# Substitutions in a minibinder against a bacterial L,D-transpeptidase

The target, a bacterial L,D-transpeptidase: MPPRVKNAILKLKTRFGLKPGDAAVVVDPELQRLYVVRDGKIESTYPVSTALKGLGNRNGSYQTPTGTHRVCQKYGKDAPIGTIFRARRDTGKIAKIYTDKTDTPKDYVITRILRLEGLEKGINKGRGIDSYRRLIYIHGTPEEGLIGTPASHGCIRMKNADVIALFDTVPVGTLVEILGQVPHLRSDL

The starting binder, 66 residues long: RRRLRRFDRRFDREHQEFLRERDEELERSGRSEEEFDRASDRKLEEFLDEWDERYAEFDRRYPDEQ

Structure prediction before any mutation:
Amino acid sequence: MPPRVKNAILKLKTRFGLKPGDAAVVVDPELQRLYVVRDGKIESTYPVSTALKGLGNRNGSYQTPTGTHRVCQKYGKDAPIGTIFRARRDTGKIAKIYTDKTDTPKDYVITRILRLEGLEKGINKGRGIDSYRRLIYIHGTPEEGLIGTPASHGCIRMKNADVIALFDTVPVGTLVEILGQVPHLRSDL
Amino acid sequence: RRRLRRFDRRFDREHQEFLRERDEELERSGRSEEEFDRASDRKLEEFLDEWDERYAEFDRRYPDEQ
Repeated sequence: MPPRVKNAILKLKTRFGLKPGDAAVVVDPELQRLYVVRDGKIESTYPVSTALKGLGNRNGSYQTPTGTHRVCQKYGKDAPIGTIFRARRDTGKIAKIYTDKTDTPKDYVITRILRLEGLEKGINKGRGIDSYRRLIYIHGTPEEGLIGTPASHGCIRMKNADVIALFDTVPVGTLVEILGQVPHLRSDL
Repeated sequence: RRRLRRFDRRFDREHQEFLRERDEELERSGRSEEEFDRASDRKLEEFLDEWDERYAEFDRRYPDEQ
């Protein structure tokens, strides 16, 4: 496992109650990857797209929040691939999915939704910095050709087959660590 | 097409306004953050339930919008 993933799993075990046998999710915005980890081993690795504007926890920033979260709600079980969601509602409509580098002006939430809540008061939970109230999701996208580079407005986007696999693997309550910036910016003055 | 984009922008605006109003209300209330958080999360879910209904009505009225 990469060192930053190992450190994230240690944090989840020691501070957030990750137990033997539990899956955990680690998102690396620098590498644009999502790992599913169980018992110290990476079971799956998926490319993702996080926010175009980078990392940030503030309400209204359009940035991807960092720190420890939990999957608190899931939507779209058994929905067809490409099902469009609006506000959390299955519309019954199917999006066209682009596998080339097509960039569309509208990034629909499609296929599956895993909603996140922050667990770190003062970082991603509370006034002005609340991932749950910001509606931060892991979800499918019609823009599969852009996966692997930052392109969202805060959410974590996945290819549609990958988000189905994730959805089927992790239950509500699964811990999700979104890695912060590389710690080369520490103050050593 | 145009109707949907406008409707989505209205949702986004009202969502951001909701967040600002909740933060301001906490400051005025004097309640502990924990007490206020539960109430705020409940109010958020009510807000989202209302918008789920508004989107359902929109889709019924404009079935060809995508």

The target site is mostly loops and a short helical stretch. It is rich in positive side chains, including Arg86, Arg88, Arg115 and Arg133, with Ala87, Tyr132 and Leu135 offering nonpolar surface. The binder lays two helices against it.

Each mutant is made from the template, the best design so far, and compared with it. All structures and binding effects here are computed, not measured.

## 1. Y55D

Tyr55, on the binder's second helix, rests against target Arg86 and Ala87. What does aspartate do there?

It is predicted to be severely damaging, and no reliable pose emerges. A negative charge apparently cannot replace the ring's packing, even beside an arginine.

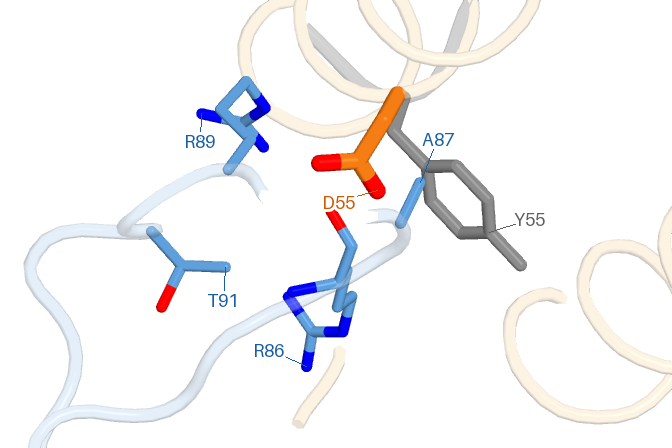
Y55D overlaid on the template's pose near target Arg86 and Ala87, with the old side chain gray, the new orange and target residues blue. Only one of the repeated predictions is pictured each time, with dashes for its possible hydrogen bonds; only those that persist from model to model count as bonds in the text.

## 2. A56I + E65K

Binder Ala56 touches target Arg89, and the backbone of Glu65, in the binder's tail, hydrogen-bonds to target Lys93. How do isoleucine and lysine fare?

The pair is predicted to be damaging, leaving the binder's placement uncertain. Added bulk or a positive charge near this basic patch could be responsible.

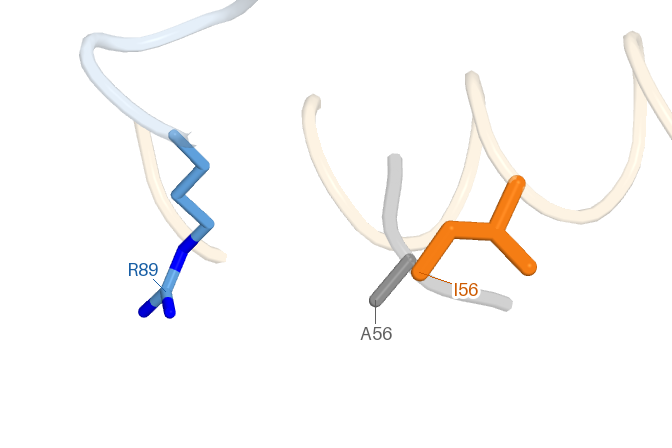
A56I beside target Arg89.

## 3. E45Y + D49Y

On the second helix, Glu45 forms salt bridges with target Arg88 and Arg115 and hydrogen-bonds to Tyr132; binder Asp49 also pairs with Arg88. What if both become tyrosine?

This mutant is predicted to be damaging and has no dependable pose. Neutral rings would forfeit the salt bridges, though neither substitution is tested alone.

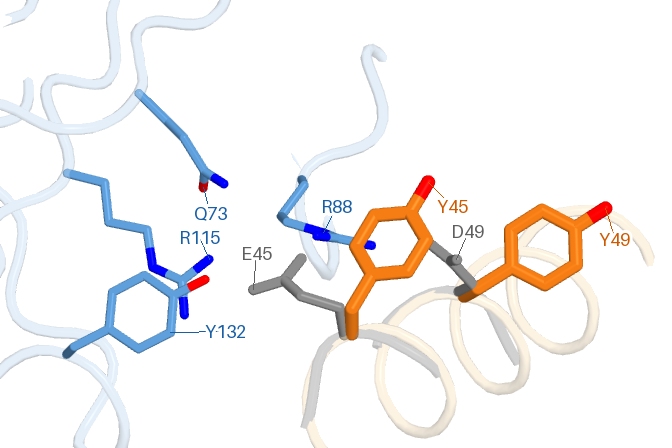
E45Y + D49Y overlaid on the template's pose near target Arg88, Arg115 and Tyr132.

## 4. E45G

What happens when only Glu45, the partner of target Arg88, Arg115 and Tyr132, changes to glycine?

Glycine is predicted to be damaging, and the binder cannot be placed with confidence. The lost carboxylate is a likely cause, though glycine may also loosen the helix.

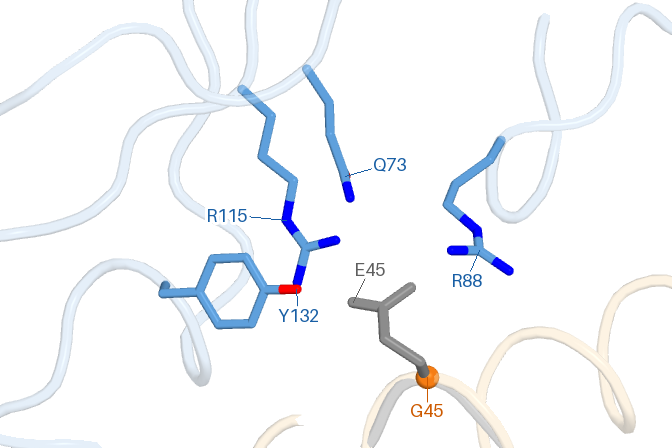
E45G overlaid on the template's pose near target Arg88, Arg115 and Tyr132.

## 5. F11L

Phe11, on the first helix, leans on target Leu135. How does leucine compare?

The substitution is predicted to be damaging. Leu11 makes no lasting target contact, although other binder residues gain contacts with target Arg127 and Arg133. The ring may support packing at the interface or within the binder.

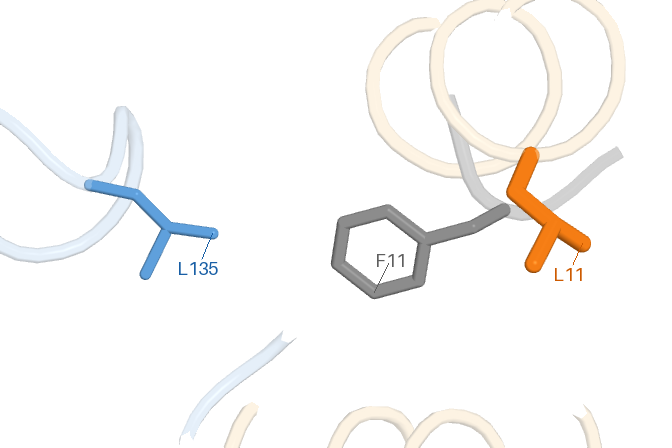
F11L near target Leu135.

## 6. L4F

Early in the first helix, Leu4 touches target Arg86. What comes of phenylalanine?

It is predicted to be tolerated, and the template stays. Phe4 meets the same arginine, suggesting that either nonpolar side chain serves.

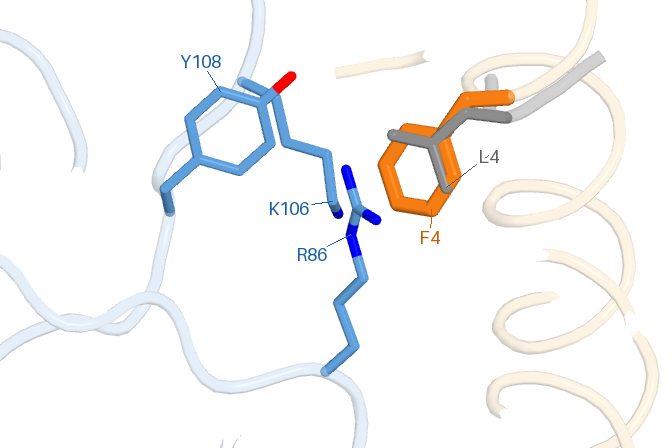
L4F with target Arg86, Lys106 and Tyr108.

## 7. D41N

Asp41, on the second helix, lies against target Tyr132 and forms a salt bridge with Arg133. What does a neutral amide do?

Asparagine is predicted to be strongly advantageous, and this mutant becomes the template. Asn41 still touches Tyr132 and now hydrogen-bonds to Arg133. Among other shifts, binder Ser40 gains contact with Arg133, while binder Phe11 leaves target Leu135. An amide may cost less to strip of water than a carboxylate.

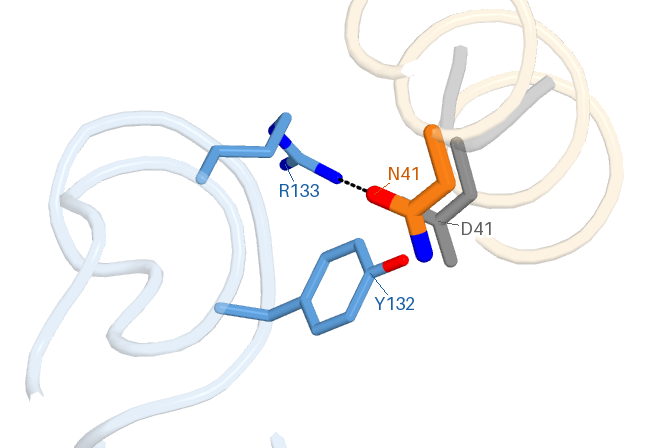
D41N with target Tyr132 and Arg133.

## 8. L44I

One turn along, binder Leu44 sits against target Tyr132 and Arg133. Does its isomer behave differently?

Isoleucine is predicted to be advantageous and joins Asn41 in the template. It keeps both contacts and adds target Leu135, so its branching probably fits this patch better.

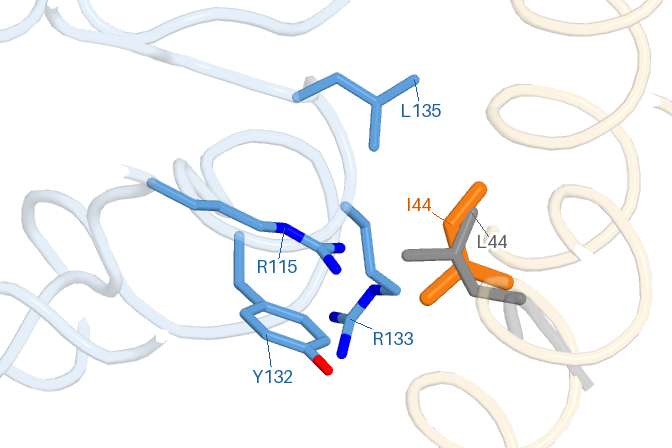
L44I with target Tyr132, Arg133 and Leu135.

## 9. L26A + D52E

Leu26, on the first helix, touches target Arg127. Asp52, on the second, holds target Arg88 by packing, a salt bridge and a hydrogen bond to its backbone. What if one shrinks and the other lengthens?

Together they are predicted to be advantageous, and both enter the template. Ala26 still meets Arg127. Glu52 keeps the salt bridge and trades the other contacts for packing against target Ala87. Longer reach may help, but either substitution could carry the gain.

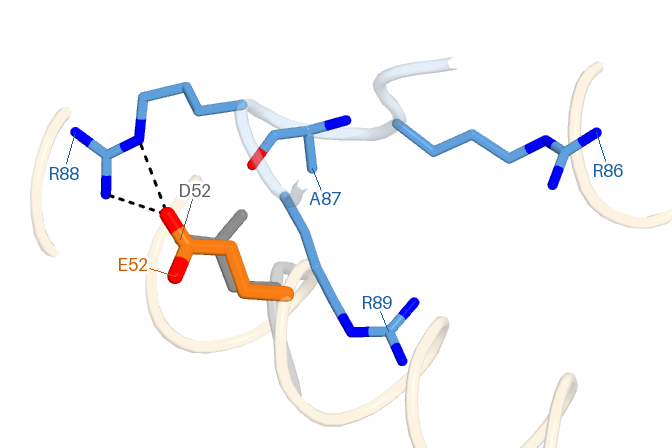
D52E with target Ala87 and Arg88.

## 10. D37Q + L48D

On the second helix, Asp37 pairs with target Arg133 near the like-charged Asp130, while binder Leu48 covers target Arg88 and Leu135. How do glutamine and aspartate fare?

The combination is predicted to be severely damaging, with no trustworthy pose. Placing a charge against Leu135 is a plausible cause, and the lost salt bridge may contribute.

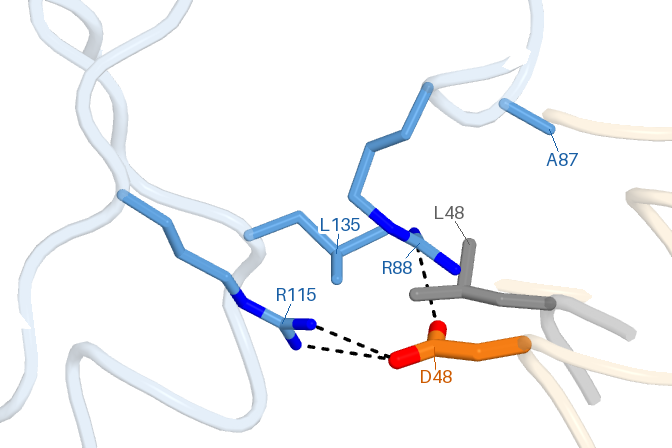
L48D with target Arg88 and Leu135.

## 11. L19E + A26K

On the first helix, Leu19 nestles against target Asn59, Arg133 and Arg134, and binder Ala26 against target Arg127. What follows from charging both?

This mutant is predicted to be severely damaging. The binder adopts a different pose, with Glu19 pairing with target Arg86 and touching Ala87, and binder Lys26 near target Lys106. Lost leucine packing or repulsion from Arg127 may disfavor the original arrangement.

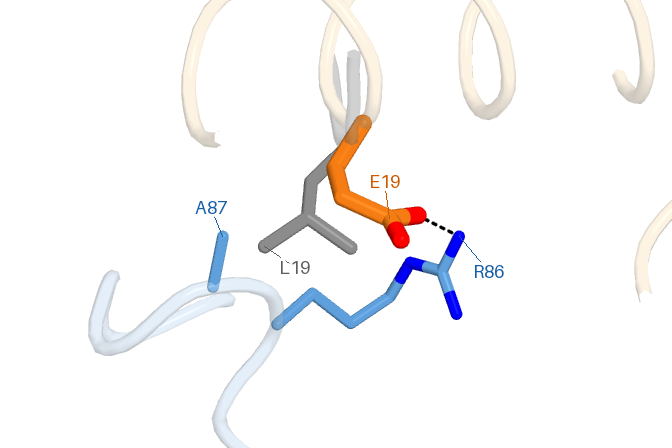
L19E near target Arg86 and Ala87, with the template overlaid on the new pose.

## 12. E65P

The backbone of binder Glu65 hydrogen-bonds to target Lys93. What does proline do to the tail?

Proline is predicted to be damaging. That bond disappears, as do the contacts of binder Gln66 with target Ile84, Arg86 and Ile94. Proline's constrained backbone may misdirect the tail, and losing the negative charge could matter too, as with E65K.

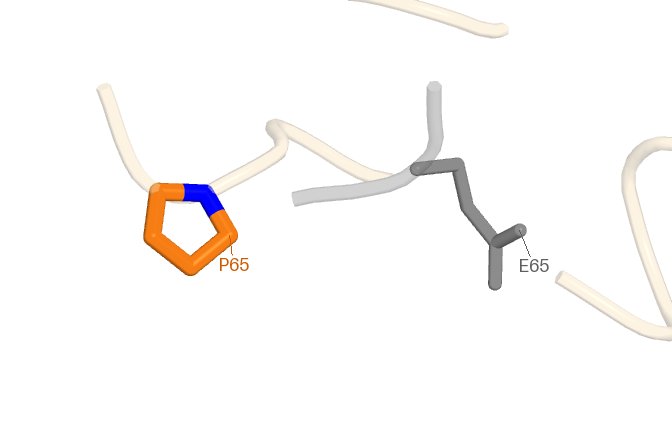
E65P, with the template overlaid on the new pose and no target residue near enough to draw.

## 13. A26G

Binder Ala26 touches target Arg127. Does removing its methyl group matter?

Removal is predicted to be tolerated, and the template keeps alanine. The Gly26 backbone hydrogen-bonds to Arg127, perhaps offsetting the lost packing.

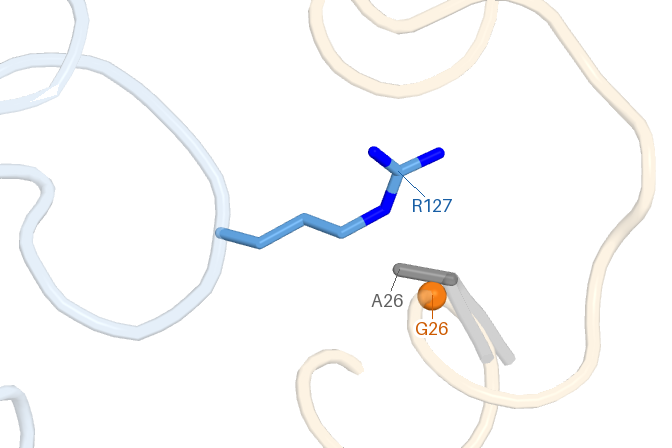
A26G beside target Arg127.

## 14. E45D + A56E

Binder Glu45 engages target Arg88, Arg115 and Tyr132, and binder Ala56 touches target Arg89. What about a shorter acid at 45 and a new one at 56?

The pair is predicted to be tolerated but is not carried forward. Asp45 loses Arg88 yet holds Arg115 and Tyr132, while Glu56 rests on Arg89. Given the tyrosine and glycine mutants, a carboxylate at 45 seems more important than its reach, although Glu56 could be compensating.

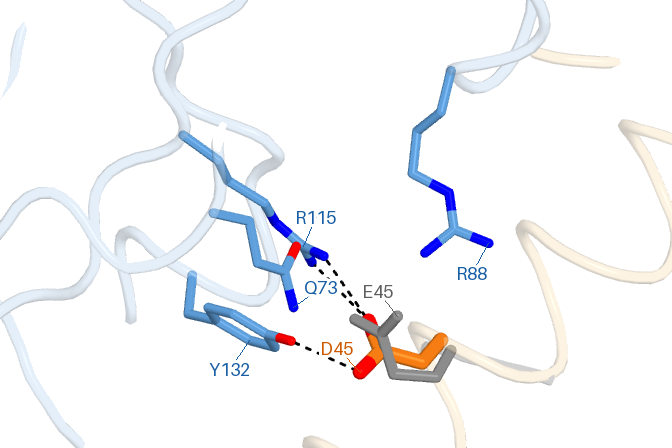
E45D with target Arg88, Arg115 and Tyr132.

## 15. D12L

In the template, Asp12 on the first helix forms a salt bridge with target Lys106. How does leucine fare?

Leucine is predicted to be tolerated, leaving the template unchanged. It has no stable target contact, and binder Asp8 also lets go of Lys106, so these contacts probably contribute little.

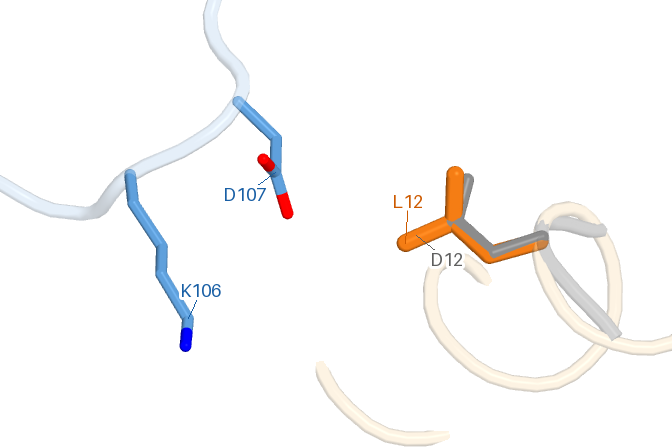
D12L near target Lys106 and Asp107.

## 16. S40D + A56F

On the second helix, Ser40 touches target Arg133, and binder Ala56 touches target Arg89. What do an acid and a ring bring?

They are predicted to be damaging. Both keep their partners, and the backbone of binder Asp37 gains a hydrogen bond to Arg133, so the contacts do not explain the result.

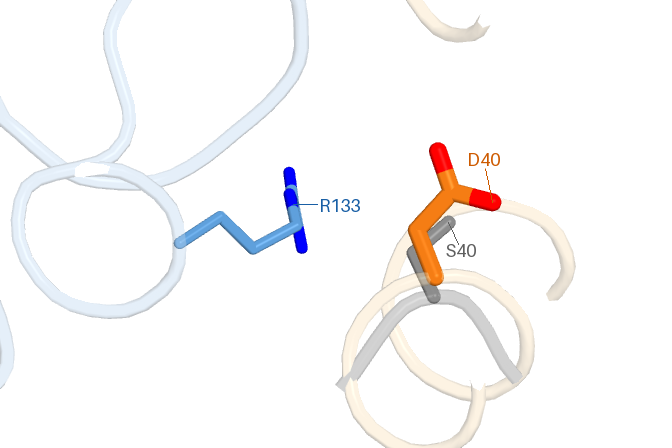
S40D beside target Arg133.

## 17. D37E

Binder Asp37 pairs with target Arg133, close to target Asp130. What does a longer acid change?

Glutamate is predicted to be tolerated, and the template stands. It adds a contact with target Gly126, but the salt bridge and the nearby like charge both persist, probably leaving the balance intact.

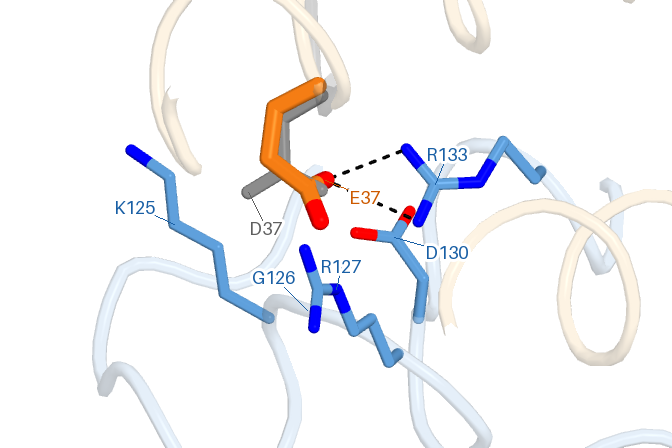
D37E with target Gly126, Asp130 and Arg133.

## 18. D49S

Binder Asp49 forms a salt bridge with target Arg88. What happens with serine?

The substitution is predicted to be tolerated and is not adopted. Ser49 only grazes Arg88, while binder Phe11 gains contact with target Ala87. Binder Glu45 and Glu52 may already satisfy that arginine.

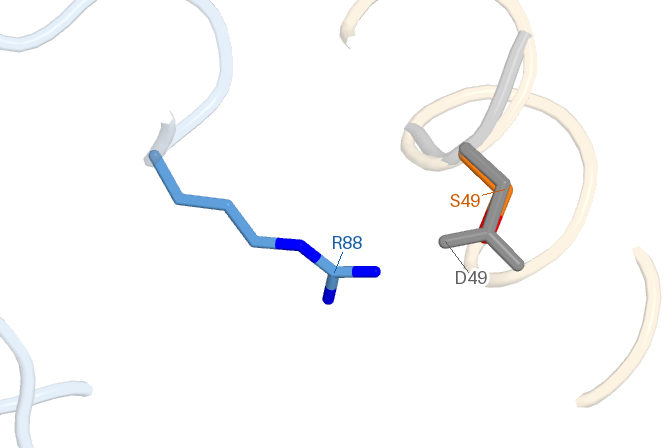
D49S beside target Arg88.

## What this target wants from a binder

The best design carries L26A + D41N + L44I + D52E and is predicted to be far better than the start, with a confidently modelled interface: RRRLRRFDRRFDREHQEFLRERDEEAERSGRSEEEFDRASNRKIEEFLDEWEERYAEFDRRYPDEQ

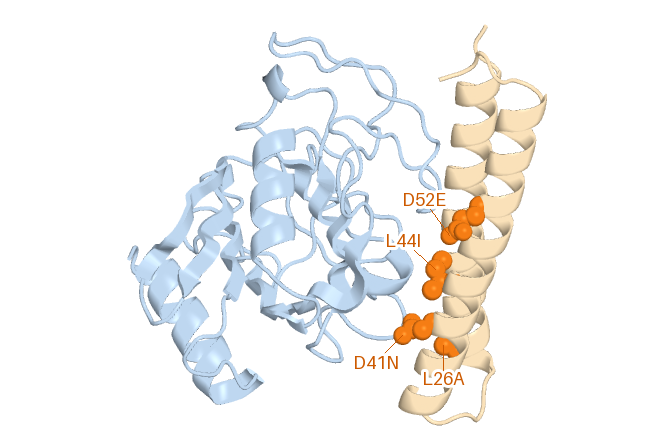
The final complex, with the target pale blue, the binder pale orange and side chains that differ from the start as orange spheres.

The predictions favor close packing around target Tyr132, Arg133 and Leu135, with a neutral amide at binder position 41 and isoleucine at 44. They also favor tyrosine at 55, against target Arg86 and Ala87, and an acid at 45, facing target Arg115 and Tyr132. Phenylalanine is preferred to leucine at 11, although it has no steady target contact in the final design. Paired substitutions give less certain support to leucines at 19 and 48, alanine at 26 and glutamate at 52.

Binder positions 4, 12 and 49 appear forgiving, and 37 accepts either acid. The predictions argue against proline in the tail at 65 and, tentatively, against lysines near basic target residues or large nonpolar groups at 56. Despite the site's positive charge, the largest predicted losses all come in mutants that replace a large packing residue with an acid.